Scientist: How does a binder grip a strand whose backbone offers hydrogen bonds but whose side chains mix nonpolar patches with both kinds of charge? That is the problem posed by this site on a pyridoxamine 5'-phosphate oxidase N-terminal domain-containing protein from Actinomycetota.

The target is: MTSTDHPTIPIPTDIRALLDAPNYVHLSTLRADGSPRNQVVWVGLEGDHVLVCTADWSWKAKDMRRDPRVGLSVVDMADPYRMATLKGRVVEKRRDKDCRYMDPISVKYTNLSFPSRGPDRICFVIAIERAVQHTLGFVHNPS

The starting nanobody, numbered sequentially along its chain, is: DVQLVESGGGLVQPGGSLRLSCAASESLLDIIVMAWYRQGPGEQRELVAVIELSGTTTYADSVKGRFTISRDNAKNMVYLLMSNLRPEDTAVYYCNRYGLEPWGQGTQVTVSS

Predicted starting complex, target first:
């Protein structure tokens, strides 16, 4: 029998700033065989929880319903050497047919409400168990 | 919002048993992680037991082997069976969606000779 203690944490201030800004987030979920799946997503915040809203039939939704363990990484689009990694656990799936949760997220990234609605729209609520921020001393100047 | 109502607490002698119940106002099929927490006098709320929708459970070391968490998704109930109770188990017990607001009122468990 495996015993695991994964207390949730408040999101640290600097990492909250990365997630509040319209940076793309890399979400890692687990397939049925335990292998990783990675997808780029939009995120929102609700208190100290991360929201990922998606279609219920998507691969990431299937993974998260089966196994709540997830990873997140984020890079600042303005300074790509400013980054964070997070360990999370999906707590809840919410219905979002009217995009109550997705519309604020869509506005954050595009300044437009989300164009797709209906009963397939859902949102996952993710509690954060660990978060680490990294800032590297490089200057991003590709030619 | 999901409302959670704890019950089943009471006064019990050391070595005794209690079963706590948690009734959810909506389907547990959407609640992927449920947990029991406890808060003793002057203490922070601490995680006691966790149960995932899949049935996977985990326990704090202090209660492992004595407490059993279970969920009945059809009845929207989560349970905590507490055995071999000790005075240090005295606390208000809360069921919760792994830290999400809101919290219920909790149910008091007092272990005293």

Colleague: The binder's CDR1 pairs with the target strand at Val91 and Lys93, with CDR2 and CDR3 touching nearby. All structures and binding effects here are computed, and would need confirming by experiment.

Scientist: The first variant combines Ile32→Arg in CDR1 with Leu53→Thr in CDR2. Ile32 packs against target Pro68, Glu92 and Phe124 and pairs its backbone with Val91, while Leu53 only grazes target Arg65. What happens?

Colleague: Predicted affinity is far lower, and no reliable pose emerges. A long, charged arginine may suit that partly nonpolar spot poorly, but the two mutations cannot be separated.

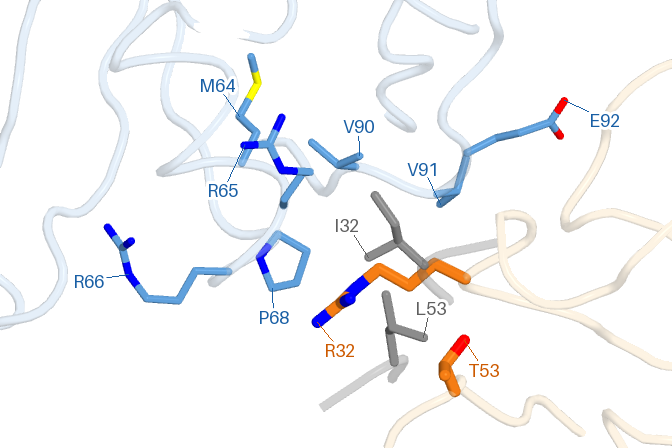
Ile32→Arg and Leu53→Thr near target Arg65, Pro68 and Val91, with old side chains gray, new ones orange and target residues blue. Each close-up shows one of several predicted models, with close polar atoms joined by dashes; some don't hold up in repeat predictions, and the text doesn't count them.

Scientist: What about Val33→Thr in CDR1? The valine lies against target Pro68, Arg89 and Val91, with a backbone hydrogen bond to Val91.

Colleague: It is predicted to bind more tightly and becomes the current lead. Threonine keeps the backbone pairing and the Arg89 contact, and adds a hydrogen bond to the backbone of target Val90. That bond, from a side chain of similar shape, probably outweighs the lost packing.

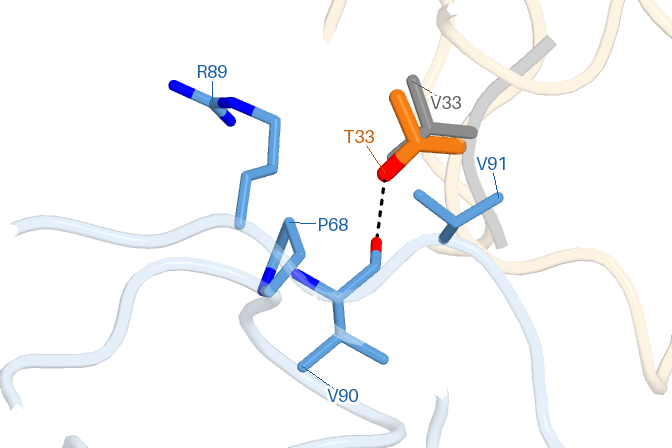
Val33→Thr with target Pro68, Arg89, Val90 and Val91.

Scientist: And Ile31→His? This CDR1 isoleucine only brushes target Val91 and Glu92.

Colleague: The mutation is predicted to be very damaging, leaving the binding mode uncertain. Such light contacts don't explain it; perhaps a polar ring disturbs the loop's shape.

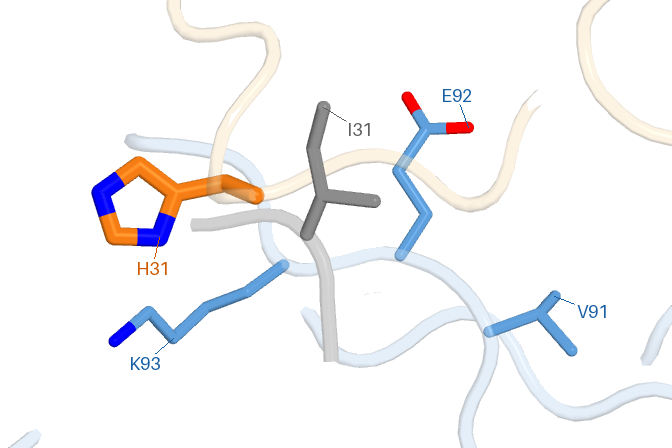
Ile31→His beside target Val91, Glu92 and Lys93.

Scientist: How does Ile31→Leu fare at that same lightly touching position?

Colleague: Predicted affinity is higher, so this is now the current lead, carrying Thr33 and Leu31. Leucine makes the same faint contacts, and binder Tyr98 even loses a hydrogen bond to the backbone of target His6. The contacts don't account for the gain, though leucine may sit better within the loop.

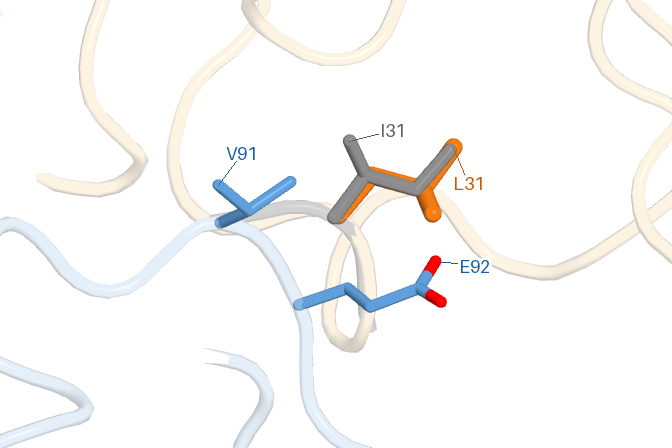
Ile31→Leu beside target Val91 and Glu92.

Scientist: In CDR3, take Arg97→Trp with Tyr98→Glu. Arg97 forms a salt bridge with target Glu92, though it lies near the like-charged Arg94. Tyr98 packs against target Pro7, Thr8, Arg89 and Val91 and hydrogen-bonds to Glu129.

Colleague: Together they are predicted to weaken binding greatly, and the complex cannot be modelled with confidence. Removing the charge pair, the tyrosine ring or both could be responsible.

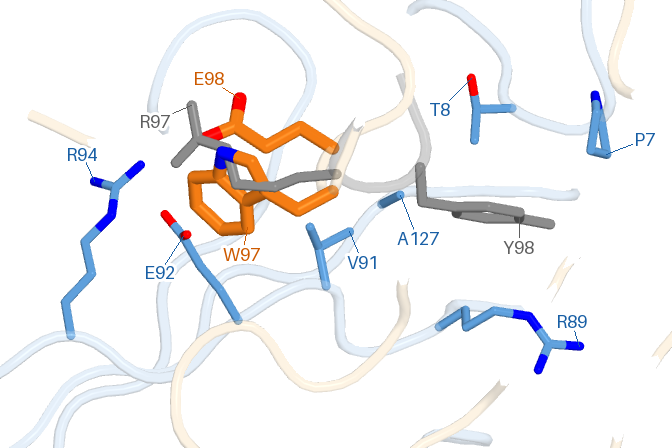
Arg97→Trp and Tyr98→Glu, overlaid on the earlier design's pose, near target Thr8, Arg89, Val91 and Glu92.

Scientist: What does Glu52→Asp do in CDR2? The glutamate rests on target Pro68 and forms a salt bridge with Arg89, close to the acidic Asp67.

Colleague: It is expected to reduce affinity sharply, with no dependable pose. The shorter aspartate may fail to reach Arg89, and in this background nothing appears to compensate.

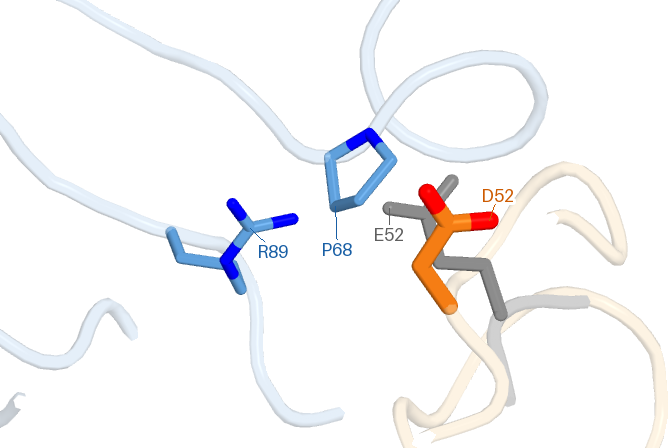
Glu52→Asp, overlaid on the earlier design's pose, with target Pro68 and Arg89.

Scientist: Back in CDR1, Asp30 packs against target Lys93, pairs with its backbone, and forms salt bridges with Lys93 and Arg95. What about Asp30→Pro?

Colleague: That variant is predicted to bind far more weakly and has no clear placement. Proline lacks both the charge and a backbone NH, so it probably disrupts strand pairing as well as the salt bridges.

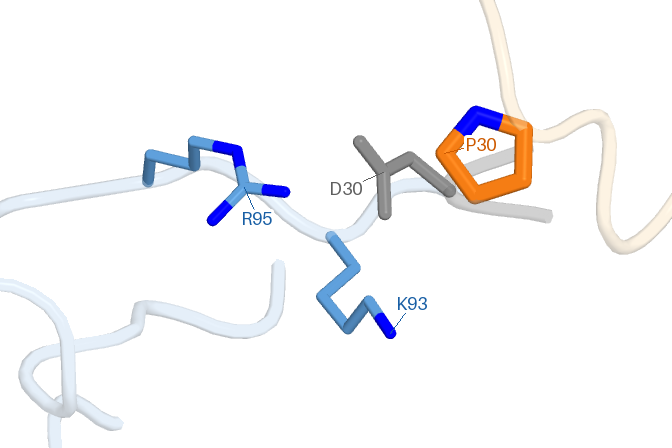
Asp30→Pro next to target Lys93 and Arg95.

Scientist: And Asp30→Glu, offering those basic residues the same charge on a longer arm?

Colleague: Predicted affinity is lower. The backbone bond to target Lys93 survives, but the salt bridges and packing disappear. The extra methylene seems to misplace the carboxylate, so charge alone is insufficient.

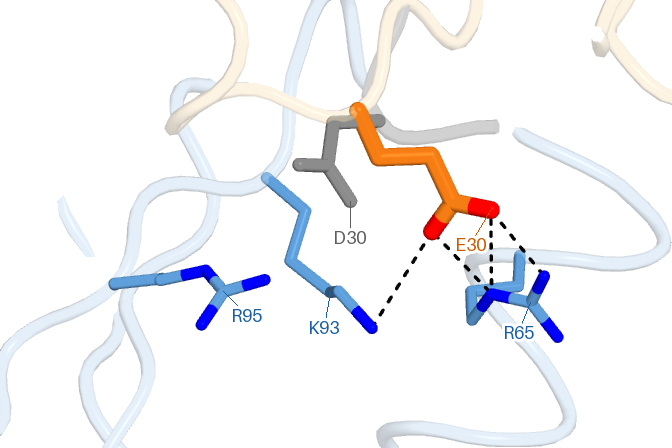
Asp30→Glu with target Arg65, Lys93 and Arg95.

Scientist: What if Asp30→Gln puts a neutral amide there?

Colleague: The predicted drop in affinity is large. Gln30 retains only the backbone bond. Binder Leu31 gains packing on target Glu92 and binder Tyr98 on target Ala127, while binder Leu100 loses its Glu92 contact. These shifts apparently cannot replace what aspartate's side chain supplies.

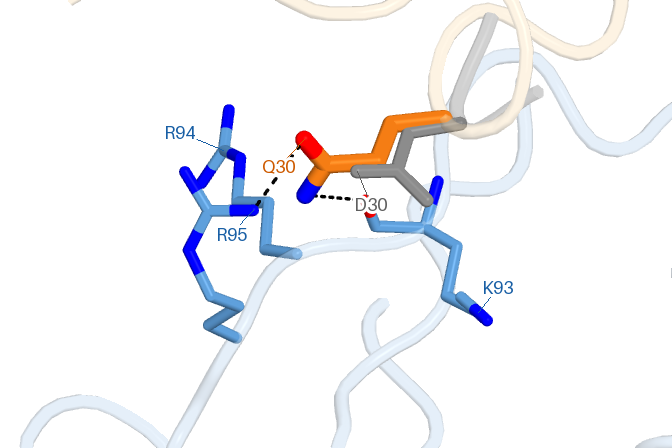
Asp30→Gln with target Lys93, Arg94 and Arg95.

Scientist: Consider the reversal Thr33→Val, now with Leu31 present. The threonine touches target Arg89 and hydrogen-bonds to the backbone at Val90 and Val91.

Colleague: It is predicted to weaken binding. Valine regains packing on target Pro68 and Val91 but loses the Val90 bond, and the neighbouring binder residues shift their contacts. The hydroxyl is favored in both backgrounds, which supports a role for that bond.

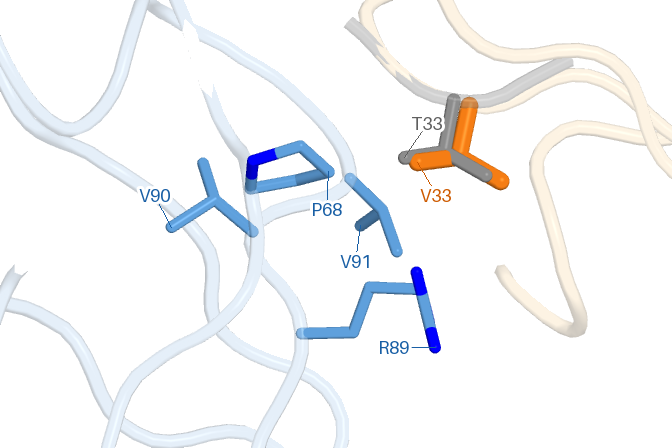
Thr33→Val with target Pro68, Arg89, Val90 and Val91.

Scientist: What about Tyr98→Glu alone, replacing the ring that lies across target Pro7, Thr8, Arg89 and Val91 and bonds to Glu129?

Colleague: Predicted affinity is much lower, without a trustworthy pose. Glutamate would give up the broad packing and could bring negative charge near target Glu129. This mutation could by itself account for the earlier result with Arg97→Trp.

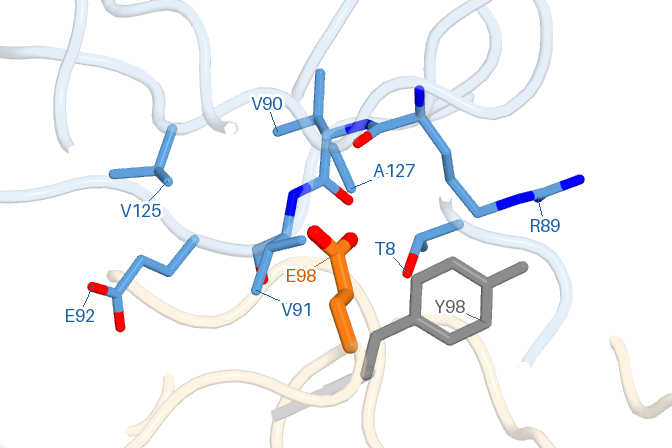
Tyr98→Glu, overlaid on the earlier design's pose, near target Thr8, Arg89 and Val91.

Scientist: And Ile32→Asn? In the current lead, the isoleucine packs against target Val90, Val91 and Glu92 and pairs with the Val91 backbone.

Colleague: It is predicted to be severely damaging, and the pose is unresolved. As with the arginine variant, a polar group replaces a hydrocarbon, suggesting that this spot needs nonpolar packing.

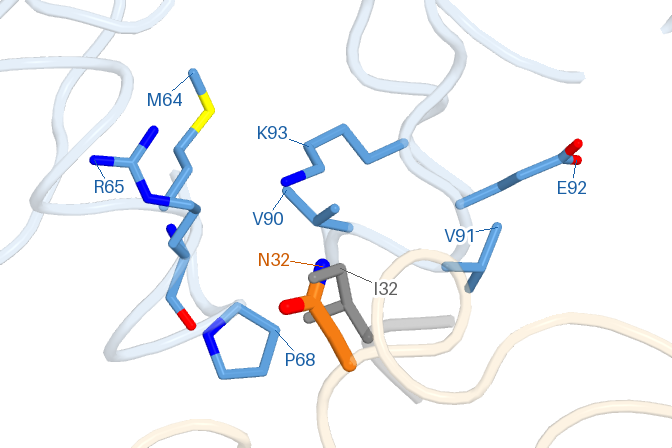
Ile32→Asn among target Pro68, Val90, Val91 and Glu92.

Scientist: How about Asp30→Ile, exchanging the salt bridges to target Lys93 and Arg95 for a hydrophobic side chain?

Colleague: A steep fall in affinity is predicted, with no convincing complex. Isoleucine gives up the charge pairs, and its short, branched shape probably offers little in return.

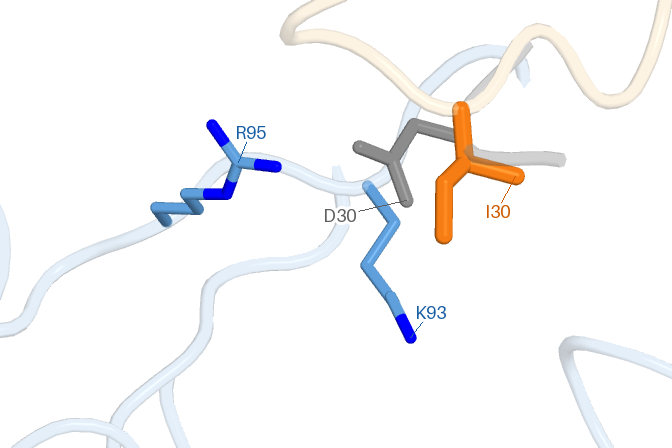
Asp30→Ile next to target Lys93 and Arg95.

Scientist: In CDR3, Leu100 nestles against target His49, Val91 and Glu92. What does Leu100→Tyr do?

Colleague: It is expected to reduce affinity greatly, and the binder finds no well-defined position. The longer, rigid ring may not fit the space leucine occupies.

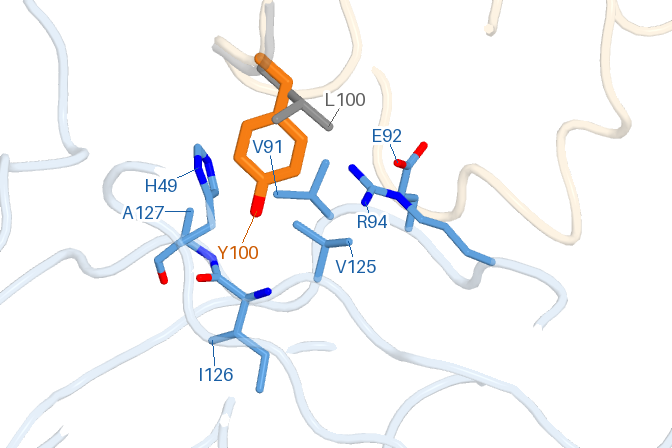
Leu100→Tyr, overlaid on the earlier design's pose, near target His49, Val91 and Glu92.

Scientist: Suppose Leu100→Ile comes with Asp30→Ser, altering both that packing site and the partner of target Lys93 and Arg95.

Colleague: The pair is predicted to bind much more weakly. Ser30 keeps only its backbone bond, while Ile100 touches target His49 and Val91 but no longer Glu92. Either loss could contribute.

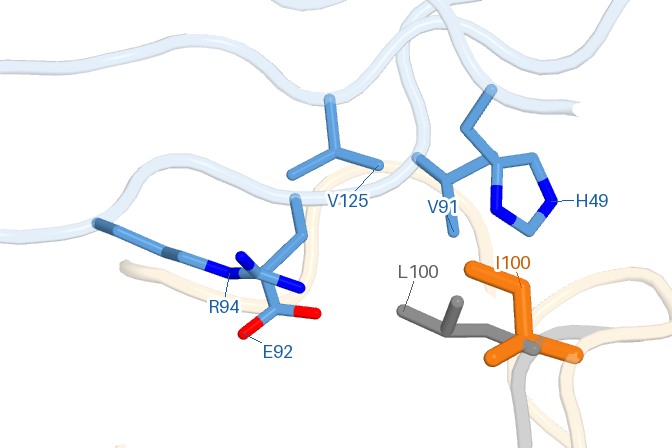
Leu100→Ile with target His49, Val91, Glu92 and Val125.

Scientist: And Asp30→Ser with Leu31→Val, where the leucine just skims target Val91 and Glu92?

Colleague: Predicted affinity is lower, so the current lead stands. Ser30 again has only the backbone bond, and Val31 stays marginal. Binder Tyr98 gains a hydrogen bond to target Arg89, and binder Arg97 loses its packing on target Glu92. The missing salt bridges are a plausible cause, though serine is not isolated here.

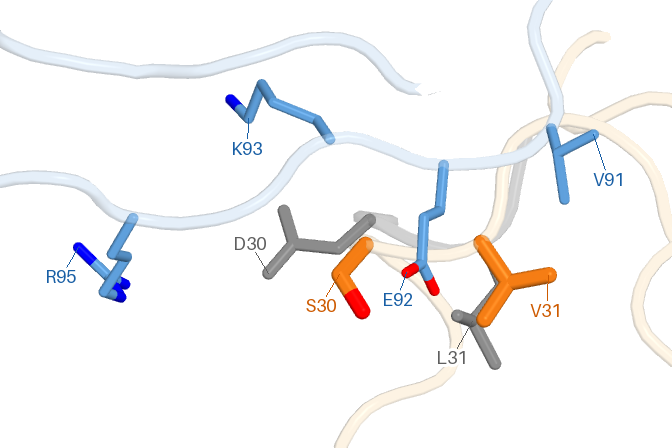
Asp30→Ser and Leu31→Val with target Val91, Glu92, Lys93 and Arg95.

Scientist: Take Asp30→Trp together with Glu52→Asp. The old residues form salt bridges, Asp30 with target Lys93 and Arg95, and Glu52 with target Arg89.

Colleague: The combination is expected to enhance affinity and becomes the current lead. Trp30 keeps the backbone bond and spreads over target Lys93, Arg94, Arg95 and Ile122. Asp52 touches Pro68, with neither the Arg89 bridge nor the close approach to target Asp67. Binder Glu26 now forms a salt bridge with target Arg95, and binder Ser54 bonds to the backbone of target Arg66.

An indole can lie along the hydrocarbon stems of basic side chains, which may replace the lost charge pairs. Still, Trp30 never appears alone, and Asp52 alone is predicted to be very damaging, so the gain belongs to the pair.

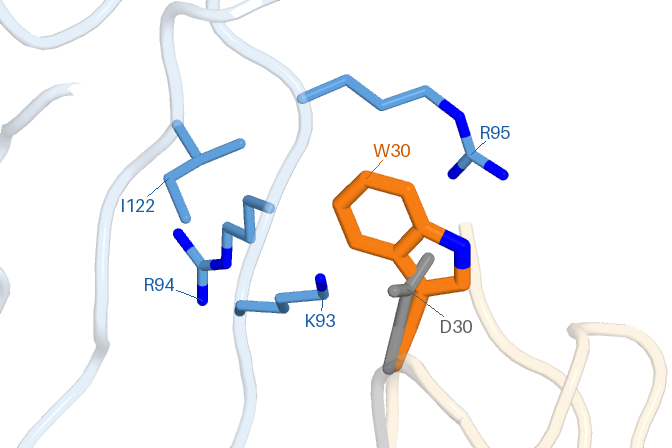
Asp30→Trp with target Lys93, Arg94, Arg95 and Ile122.

Scientist: What of Ser54→His in CDR2 with Arg97→Tyr in CDR3? Ser54 has that bond to the backbone of target Arg66, and Arg97 its salt bridge with target Glu92.

Colleague: They are predicted to weaken binding drastically, and no credible pose remains. Tyrosine cannot form the salt bridge and histidine may crowd the target backbone, but their shares are unknown.

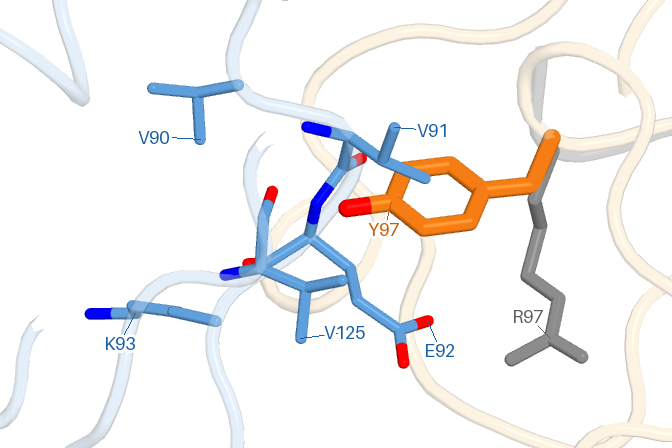
Arg97→Tyr, overlaid on the earlier design's pose, near target Val91, Glu92 and Lys93.

Scientist: Which design comes out best overall?

Colleague: The one carrying Asp30→Trp, Ile31→Leu, Val33→Thr and Glu52→Asp. It has a confidently modelled interface and is predicted to bind far more tightly than the starting nanobody.

Its sequence is: DVQLVESGGGLVQPGGSLRLSCAASESLLWLITMAWYRQGPGEQRELVAVIDLSGTTTYADSVKGRFTISRDNAKNMVYLLMSNLRPEDTAVYYCNRYGLEPWGQGTQVTVSS

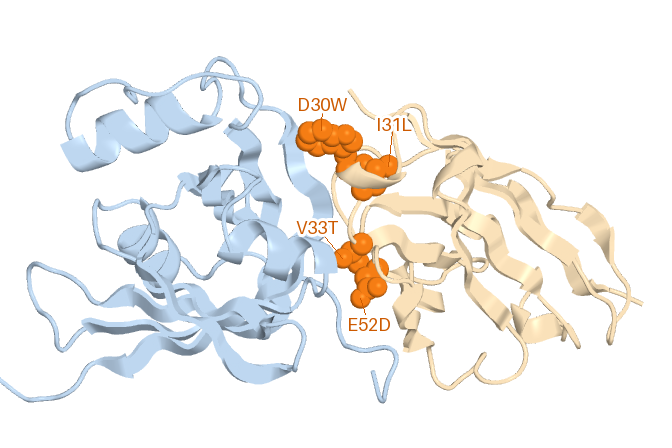
The whole final complex, with the target pale blue, the binder pale orange and the side chains that differ from the start as orange spheres.

Scientist: So what does this target want from a binder?

Colleague: The predictions favor CDR1 backbone pairing with target Val91 and Lys93, supported by nonpolar Ile32 and by Thr33 bonding to the target's Val90 backbone. Leucine is preferred at binder position 31, despite little direct contact. Binder position 30 seems to need a side chain that engages target Lys93 and Arg95, either aspartate through charge or, alongside Asp52, tryptophan through packing, with binder Glu26 meeting Arg95.

In CDR3, they favor Tyr98 and Leu100 against target Val91. Binder Arg97 and Ser54 look worth keeping for their bonds to target Glu92 and Arg66, although neither is changed alone.

They disfavor proline, isoleucine or side chains that lose those contacts at binder position 30, histidine at 31, polar residues at 32, glutamate at 98, tyrosine at 100, and shortening Glu52 on its own.